Side-chain changes in a minibinder against RecX

This site on the regulatory protein RecX, from Betaproteobacteria, posed a problem of mixed chemistry. Aromatic and aliphatic side chains lay close to several arginines, a lysine and a glutamate, so a binder had to cover nonpolar surface while leaving the nearby charges either solvated or paired.

Target sequence: MMRQRLSLRGRGVQLLSQREHSRQELRRKLLQHLRKAQSDTDTDTEPEPADADQQVDEVLSWLQDKGYFSEQRFVESRVHVREGRYGNLRIRQELAQHGVTLGADQAQHLKETELARAHEVWVRKFGVAALDPAGRAKQQRFLASRGFSAEVIRRVVKGDVDEAA

Starting minibinder, 67 residues: FNDPNAVLLYQQEVELGGRRYRLFAYDVGDDAVPMMVDIADPASEREISLIEFLGAARRYQRELRAR

This is the structural model for those sequences.
């Protein structure tokens, strides 16, 4: 059976119909698609790497110009999904893995809300203050594993959250 | 949709609210034209906005993950 493949533009639309993507993530997947298509043509003549990069970059520009992807929407979507479970250190680390950073408004939002967000996570996991140092350390390790800052963790575990209101 | 030079870029079937639709997009040169049709009613085929196209597709993906 002859294998039919999406064009590079079609693959981009397919990927973006599933979720928002960062430019870096989309580039990687489009390069994979292009290399597989070239392998499947059973030709020994491979295009030079610069030609593959140029083809993918042209498709990325086309997708962006038509509104199919937006790094701003990617960052907004990722923050929305993550902010209820993770602290700002983890969110920034995840975005950095995609080669992106928070915009100024998003960074301010996350800074202003991190204490309240950490408290909500703490309530769901523990709900009661620890009465001894071992218990506090356990709660601190959990919140640290979620990427909350040390200052935020200290305030939540100590019980200083109400003073921030 | 009636353009003899249009090339299908991508299509998928989705189920939303108990109804089955086909989402598809045509390449018409320097543009893509997103389309939707209720599978039970071919006359319902229409051009839709990009926001509606991506929203419908992603809503279906979220509903699949929730099952």
């Amino acid at each position: 059976m002859m294998r039919q493949r999406l064009s590079l533009r079609g693959r981009g639309v397919q990927l973006l119909s599933q979720r928002e993507h960062s430019r870096q993530e989309l580039r990687r997947k489009l390069l994979q698609h292009l290399r597989k298509a070239q392998s499947d043509t059973d030709t020994d003549t491979e295009p030079e790497p610069a030609d593959a990069d140029q083809q993918v970059d042209e498709v990325l520009s086309w997708l962006q110009d038509k509104g199919y992807f937006s790094e701003q929407r990617f960052v907004e979507s990722r923050v929305h999904v993550r902010e209820g479970r993770y602290g700002n250190l983890r969110i920034r680390q995840e975005l950095a893995q995609h080669g992106v950073t928070l915009g100024a408004d998003q960074a301010q939002h996350l800074k202003e809300t991190e204490l309240a967000r950490a408290h909500e996570v703490w309530v769901r996991k523990f709900g009661v203050a620890a009465l001894d140092p071992a218990g506090r350390a356990k709660q601190q390790r959990f919140l640290a594993s979620r990427g909350f800052s040390a200052e935020v963790i200290r305030r939540v575990v100590k019980g200083d959250v109400d003073e921030a209101a | 949709f009636n353009d003899p030079n249009a090339v299908l870029l991508y299509q998928q079937e989705v189920e939303l609210g108990g109804r089955r639709y086909r989402l598809f997009a045509y390449d018409v040169g320097d543009d893509a034209v997103p389309m939707m049709v209720d599978i039970a009613d071919p006359a319902s085929e229409r051009e839709i906005s990009l926001i509606e196209f991506l929203g419908a597709a992603r809503r279906y993906q979220r509903e699949l993950r929730a099952r």

All structures and changes in binding described here came from computational prediction, and none was measured in the lab.

In the starting model, the binder met RecX with three strands, a loop and a helix. Each candidate was made from the best design so far, called the parent, and compared with it.

The first candidate combined L9Y and L54K and was predicted to underperform the parent by a wide margin. Binder L9, on the first strand, had rested against target R9 and G10, while L54, on the binder helix, had met target Y68. The candidate could not be placed reliably on RecX. A bulkier ring or a new charge on nonpolar surface might have been responsible, but the two were not separated. Neither change was kept.

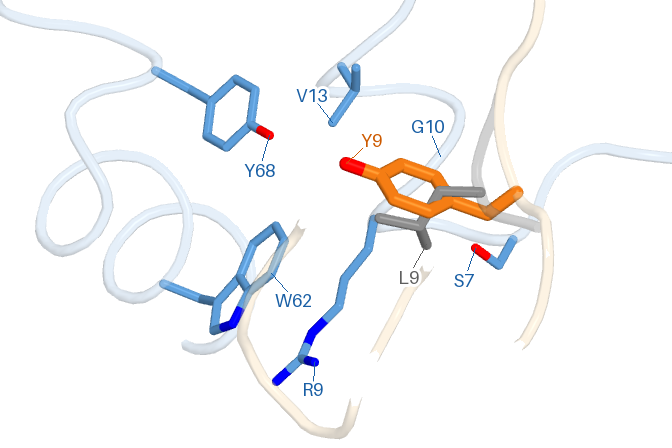
L9Y overlaid on the parent's pose near target R9, G10 and W62, with the old side chain in gray, the new one in orange and target residues in blue. Dashes in these pictures mark polar contacts in a single prediction; only those that persist from model to model count as bonds in the text.

For R58D, the model suggested a far lower affinity than before. In the parent, R58 of the binder helix hydrogen-bonded to the backbone of target L16, lay against R19 and E20, and formed a salt bridge with E20. No dependable complex emerged with aspartate, which probably fell short of that backbone and put a negative charge near target E20. The parent stayed.

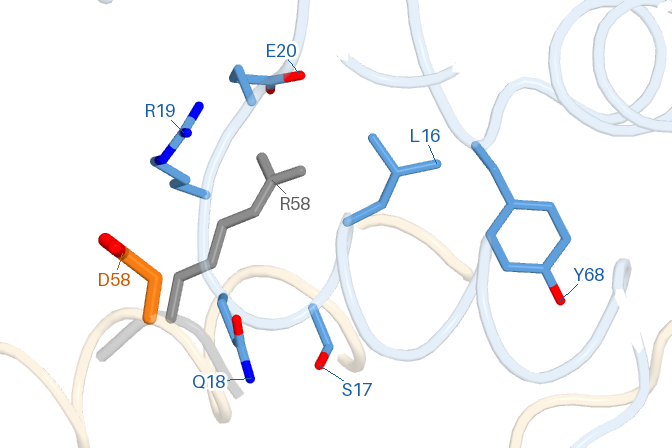
R58D beside target L16, R19 and E20.

Following Y10R, the complex was predicted to be less stable. Binder Y10, on the first strand, had spread its ring across target L6, V13 and Q14. The new binding geometry was uncertain, but a flexible, charged arginine seemed a poor substitute for a flat ring on that largely nonpolar patch. The change was dropped.

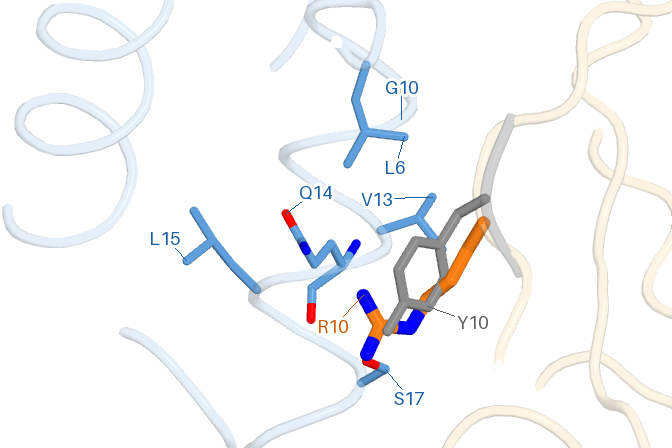
Y10R overlaid on the parent's pose, with target L6, V13 and Q14.

With D27E and L54W together, the modelled complex showed impaired binding. On the binder's second strand, E27 preserved the salt bridge to target R9. Binder W54 still met target Y68 and also reached E20 and R73. In the binder loop, D30 gained salt bridges to target R9 and K66 and a backbone hydrogen bond to W62, while binder G29 lost its backbone bond to target R9. These mostly added contacts did not explain the decline, and the pair was set aside.

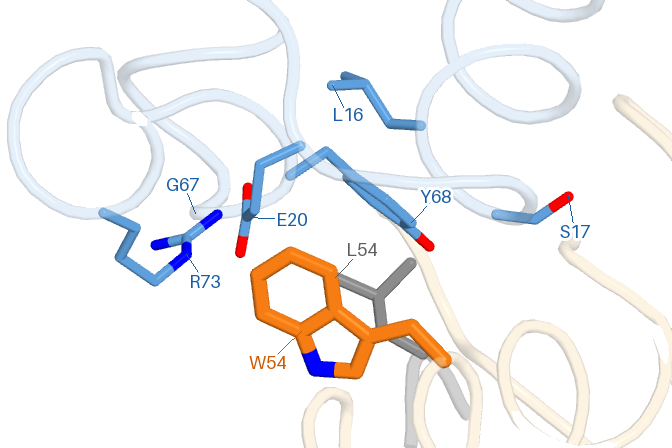
L54W among target E20, Y68 and R73.

According to the prediction, the candidate carrying L9Y and L50K bound far worse than the parent. L50 of the binder helix had sat against target G67 and Y68, where a lysine would plausibly find little to offset its charge. There was no trustworthy structure to check this against. L9Y had now appeared in two large declines, which made it suspect, although it was never tested alone. Both changes were discarded.

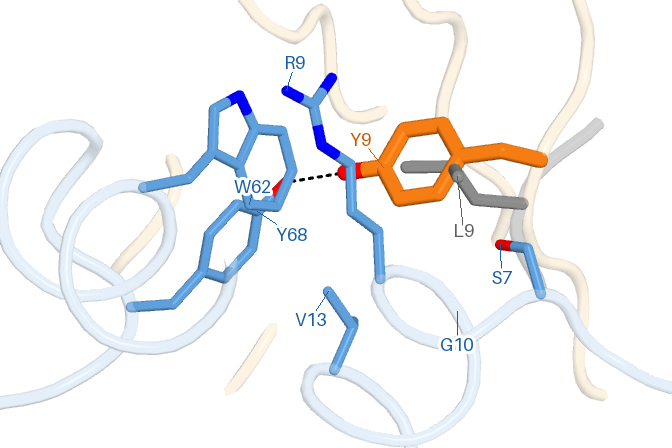
L9Y near target R9, G10, V13 and W62.

What A32Y and R58H produced was weaker predicted binding. On the third strand, binder A32 had touched target W62 and Y68; the tyrosine lay against K66 and Y68 and hydrogen-bonded to the K66 backbone. Binder H58 held the bond to the target L16 backbone but lacked the salt bridge to E20. Elsewhere, binder Y10 and Q61 gained contacts while L9 and G29 lost some. The cost could not be assigned to either change, and the parent remained.

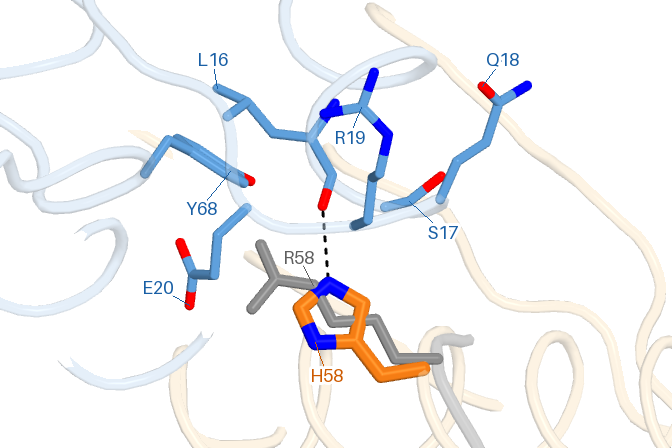
R58H with target L16, S17, R19 and E20.

Set against the parent, Q12Y was predicted to fall short. Binder Q12, on the first strand, had hydrogen-bonded to target S17. The larger ring may have fitted poorly there, but the model did not settle on a binding arrangement, so the cause stayed open. Glutamine was retained.

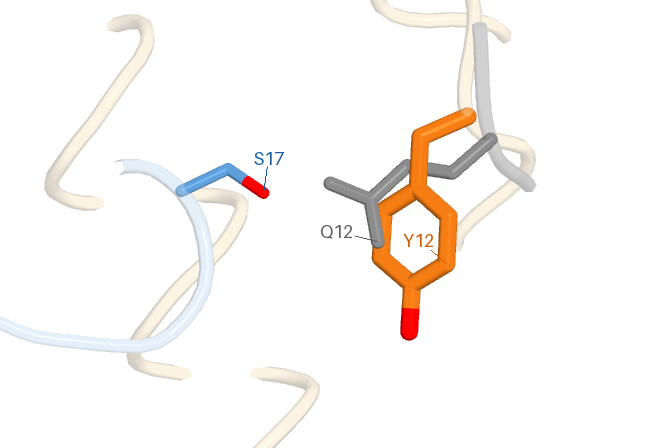
Q12Y next to target S17.

The model suggested that L9K and A25G left affinity far lower than before, and it offered no reliable placement. Lysine would have brought a positive charge to where binder L9 met target R9. Binder A25 only grazed target Y68, but glycine tends to destabilize strands and could have loosened the binder's second one. Either effect was plausible, and neither change went forward.

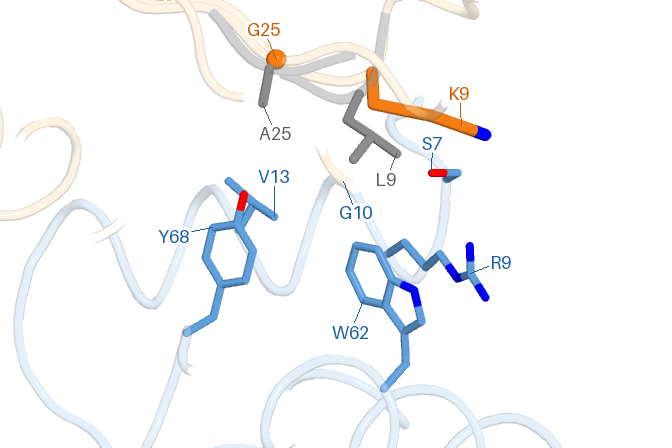
L9K and A25G overlaid on the parent's pose, with target R9, G10, W62 and Y68.

Following R58Q, the computed complex was more stable. Binder Q58 kept the hydrogen bond to the target L16 backbone and the contacts with R19 and E20, and it replaced the E20 salt bridge with a hydrogen bond. The arginine had been close to target R73, so a neutral amide probably preserved the useful bonds while relieving repulsion. Binder L54 also reached target L16 and binder Q61 reached target Q18, although binder Q12 lost its bond to target S17. This candidate became the parent.

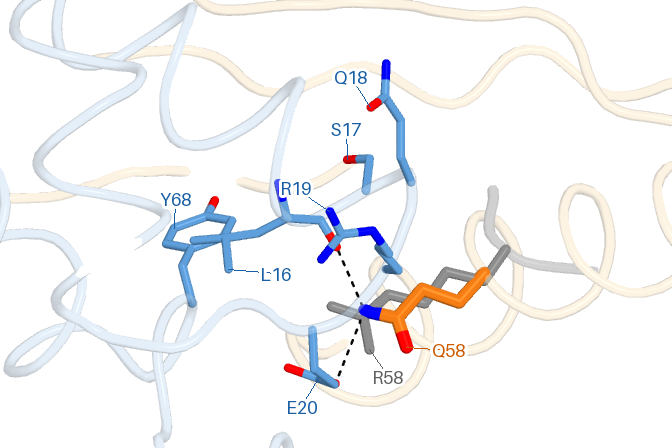
R58Q beside target L16, R19 and E20.

After A56P, the modelled complex showed impaired binding. Neither residue at this position in the binder helix made lasting contact with RecX. Binder Q12 regained its bond to target S17 and binder Q58 touched target Q18, which did not account for a decline. Proline lacks a backbone NH and may have distorted the helix carrying the neighbouring interface residues. Alanine stayed.

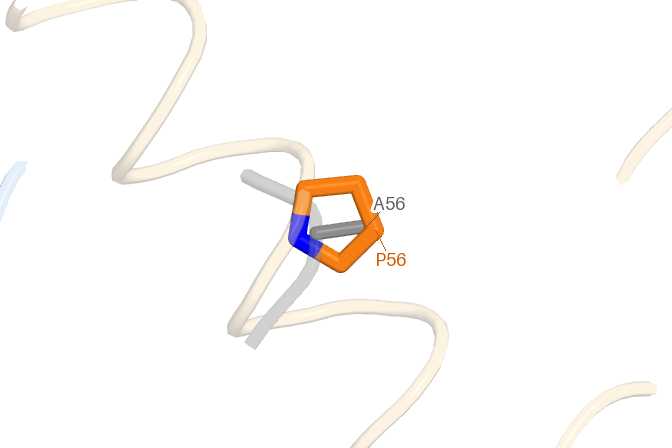
A56P, with no target residue near enough to be drawn.

According to the prediction, the candidate with D27Q and A32M bound better than the parent. Binder Q27 lay against target R9 without the former salt bridge, and binder M32 met target W62 and Y68 as alanine had. Binder D30 gained hydrogen bonds to target W62, binder D31 formed a salt bridge with target K66, and binder L9 lost touch with target G10. The longer, flexible methionine may have filled the space by the aromatic rings more fully, but neither change was tested alone. Both were carried into the new parent.

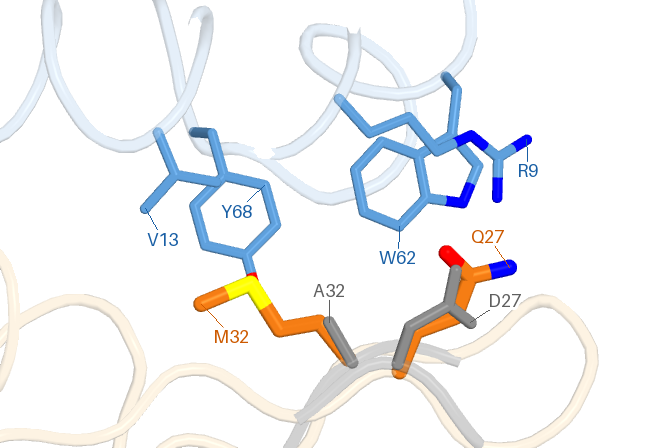
A32M and D27Q with target R9, V13, W62 and Y68.

L54F produced weaker predicted binding. Binder L54 had contacted target L16 and Y68, and phenylalanine added V13 and S17. However, binder D30 lost a hydrogen bond to target W62, and binder L50 lost contact with target G67. The ring may have been bulky enough to shift the rest of the interface, a reading consistent with the earlier pair containing L54W. Leucine was kept.

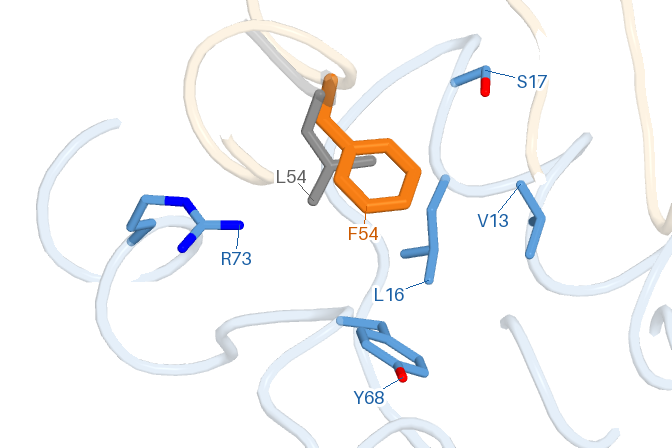
L54F among target V13, L16, S17 and Y68.

Compared with the parent, D30T was predicted to perform about equally. In the binder loop, D30 had a salt bridge to target R9 and both side-chain and backbone hydrogen bonds to W62. Threonine made only backbone bonds, to target W62 and K66. This suggested that the carboxylate was dispensable, but with no advantage the change was not adopted.

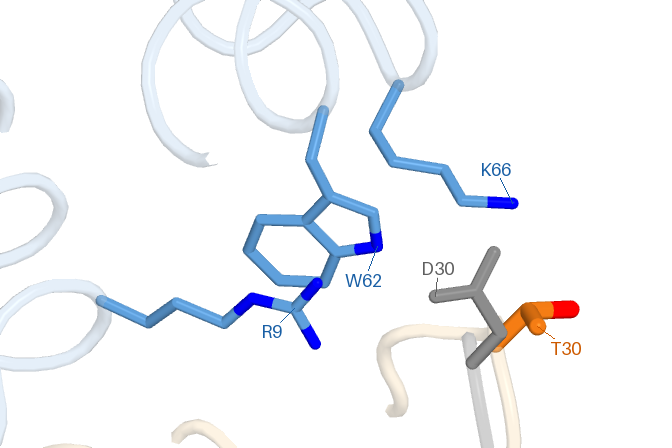
D30T near target R9, W62 and K66.

For Y10F with A57L, the model suggested a lower affinity than before. Binder F10 stayed against target V13 and Q14 but no longer reached L6. On the binder helix, L57 touched target S17 just as alanine had. The lost contact or crowding by the larger leucine could each have mattered, and this pair alone could not distinguish them. The parent was unchanged.

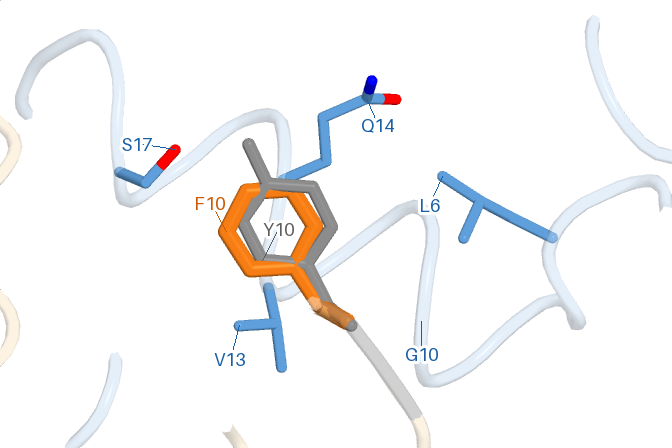
Y10F with target L6, V13 and Q14.

Following L50A, the complex was predicted to be more stable. Binder A50 still touched target G67 and Y68, and its neighbour I51 gained contact with target R73. Because glycine exposes only backbone, a small opposing side chain may have let the binder helix settle more comfortably against this target loop. The candidate became the parent.

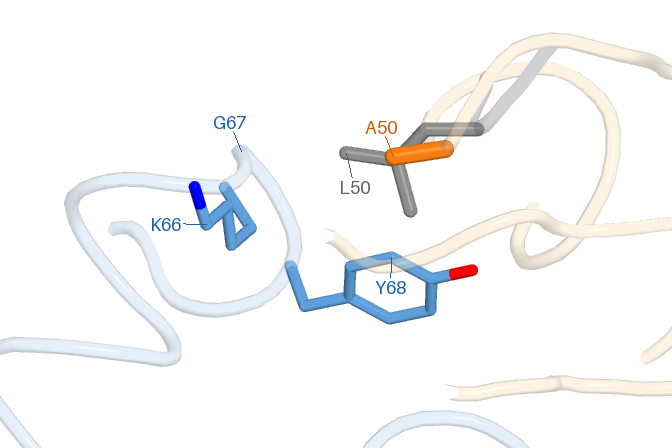
L50A against target K66, G67 and Y68.

With Q58E and Q61R, the modelled complex showed impaired binding. Binder Q58 had hydrogen-bonded to target E20 and the backbone of L16 and S17, whereas E58 held no persistent contact. Further along the binder helix, R61 kept the contact with target Q18 and added bonds to the S17 and Q18 backbone; binder Q12 and P34 also gained contacts. Repulsion from target E20 was a likely cause, as with R58D, although a cost from Q61R could not be excluded. Both changes were dropped.

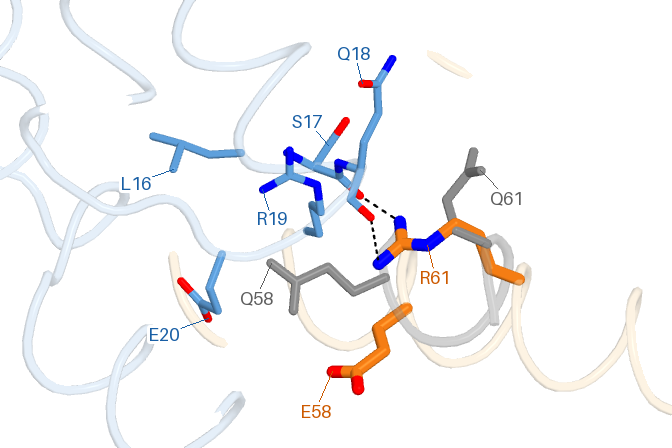
Q58E and Q61R along target L16, S17, Q18, R19 and E20.

According to the prediction, Y10F on its own bound about as well as the parent. Binder F10 again lost target L6, kept V13 and Q14, and this time touched S17. The ring therefore seemed to matter more than the hydroxyl. That pointed to A57L as the liability in the earlier pair, though the parent had since acquired L50A. Tyrosine remained.

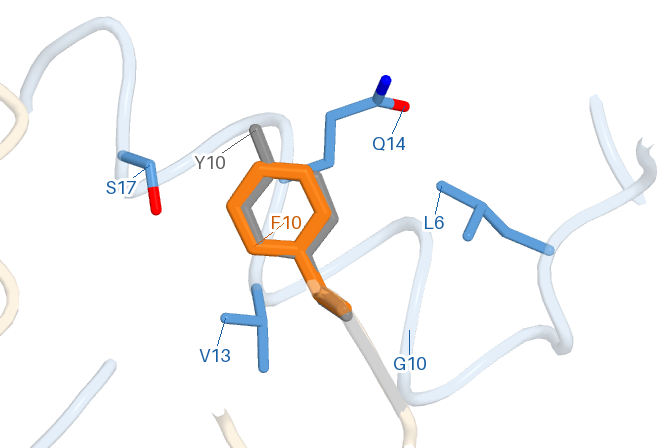
Y10F beside target L6, V13, Q14 and S17.

What R65L produced was essentially unaltered predicted binding. Binder R65, near the end of the helix, had only brushed target Q18, and leucine made no sustained contact. The position appeared too peripheral to matter much, and the parent stood.

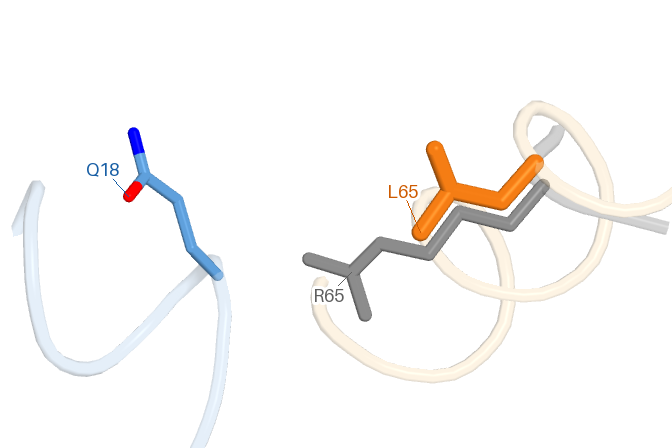
R65L near target Q18.

The best design overall carried D27Q, A32M, L50A and R58Q. It was predicted to bind far better than the starting design, and its interface was modelled with confidence.

Final sequence: FNDPNAVLLYQQEVELGGRRYRLFAYQVGDDMVPMMVDIADPASEREISAIEFLGAAQRYQRELRAR

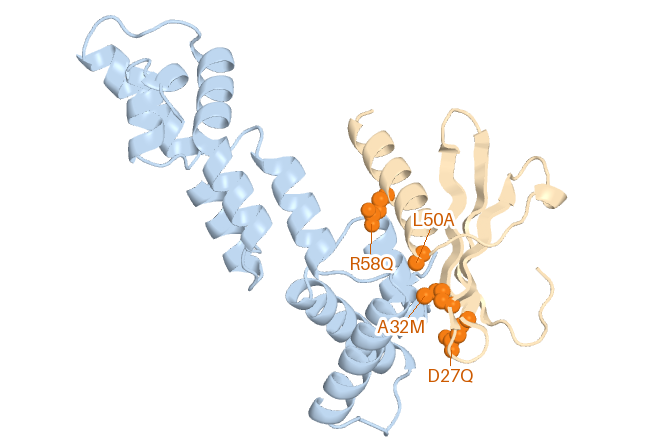
The whole final complex, with RecX in pale blue, the binder in pale orange and the side chains that differ from the start as orange spheres.

Taken together, the predictions favored a closely fitted nonpolar surface over target V13, L16, W62 and Y68. On the binder, that meant leucine at 9, an aromatic ring at 10, methionine at 32, the unvaried F53 and leucine at 54. Alanine was favored at binder position 50, facing target G67 and Y68, and probably at 57, facing target S17. At the polar rim, the predictions favored a neutral glutamine at binder position 58, bonding to target E20 and the L16 backbone without adding charge near R73. Binder Q27, introduced together with M32, met target R9, while the backbone at binder position 30 and the carboxylate of D31 engaged the region of target W62 and K66.

The predictions disfavored an acid at binder position 58, arginine at 10, tyrosine at 12, an aromatic ring at 54 and proline within the helix. Lysine at 9, 50 or 54, tyrosine at 9 and glycine at 25 also looked unfavorable, though only in paired changes. Additional contacts did not reliably improve predicted binding; matching each side chain's size and charge to its own patch of RecX appeared to count for more.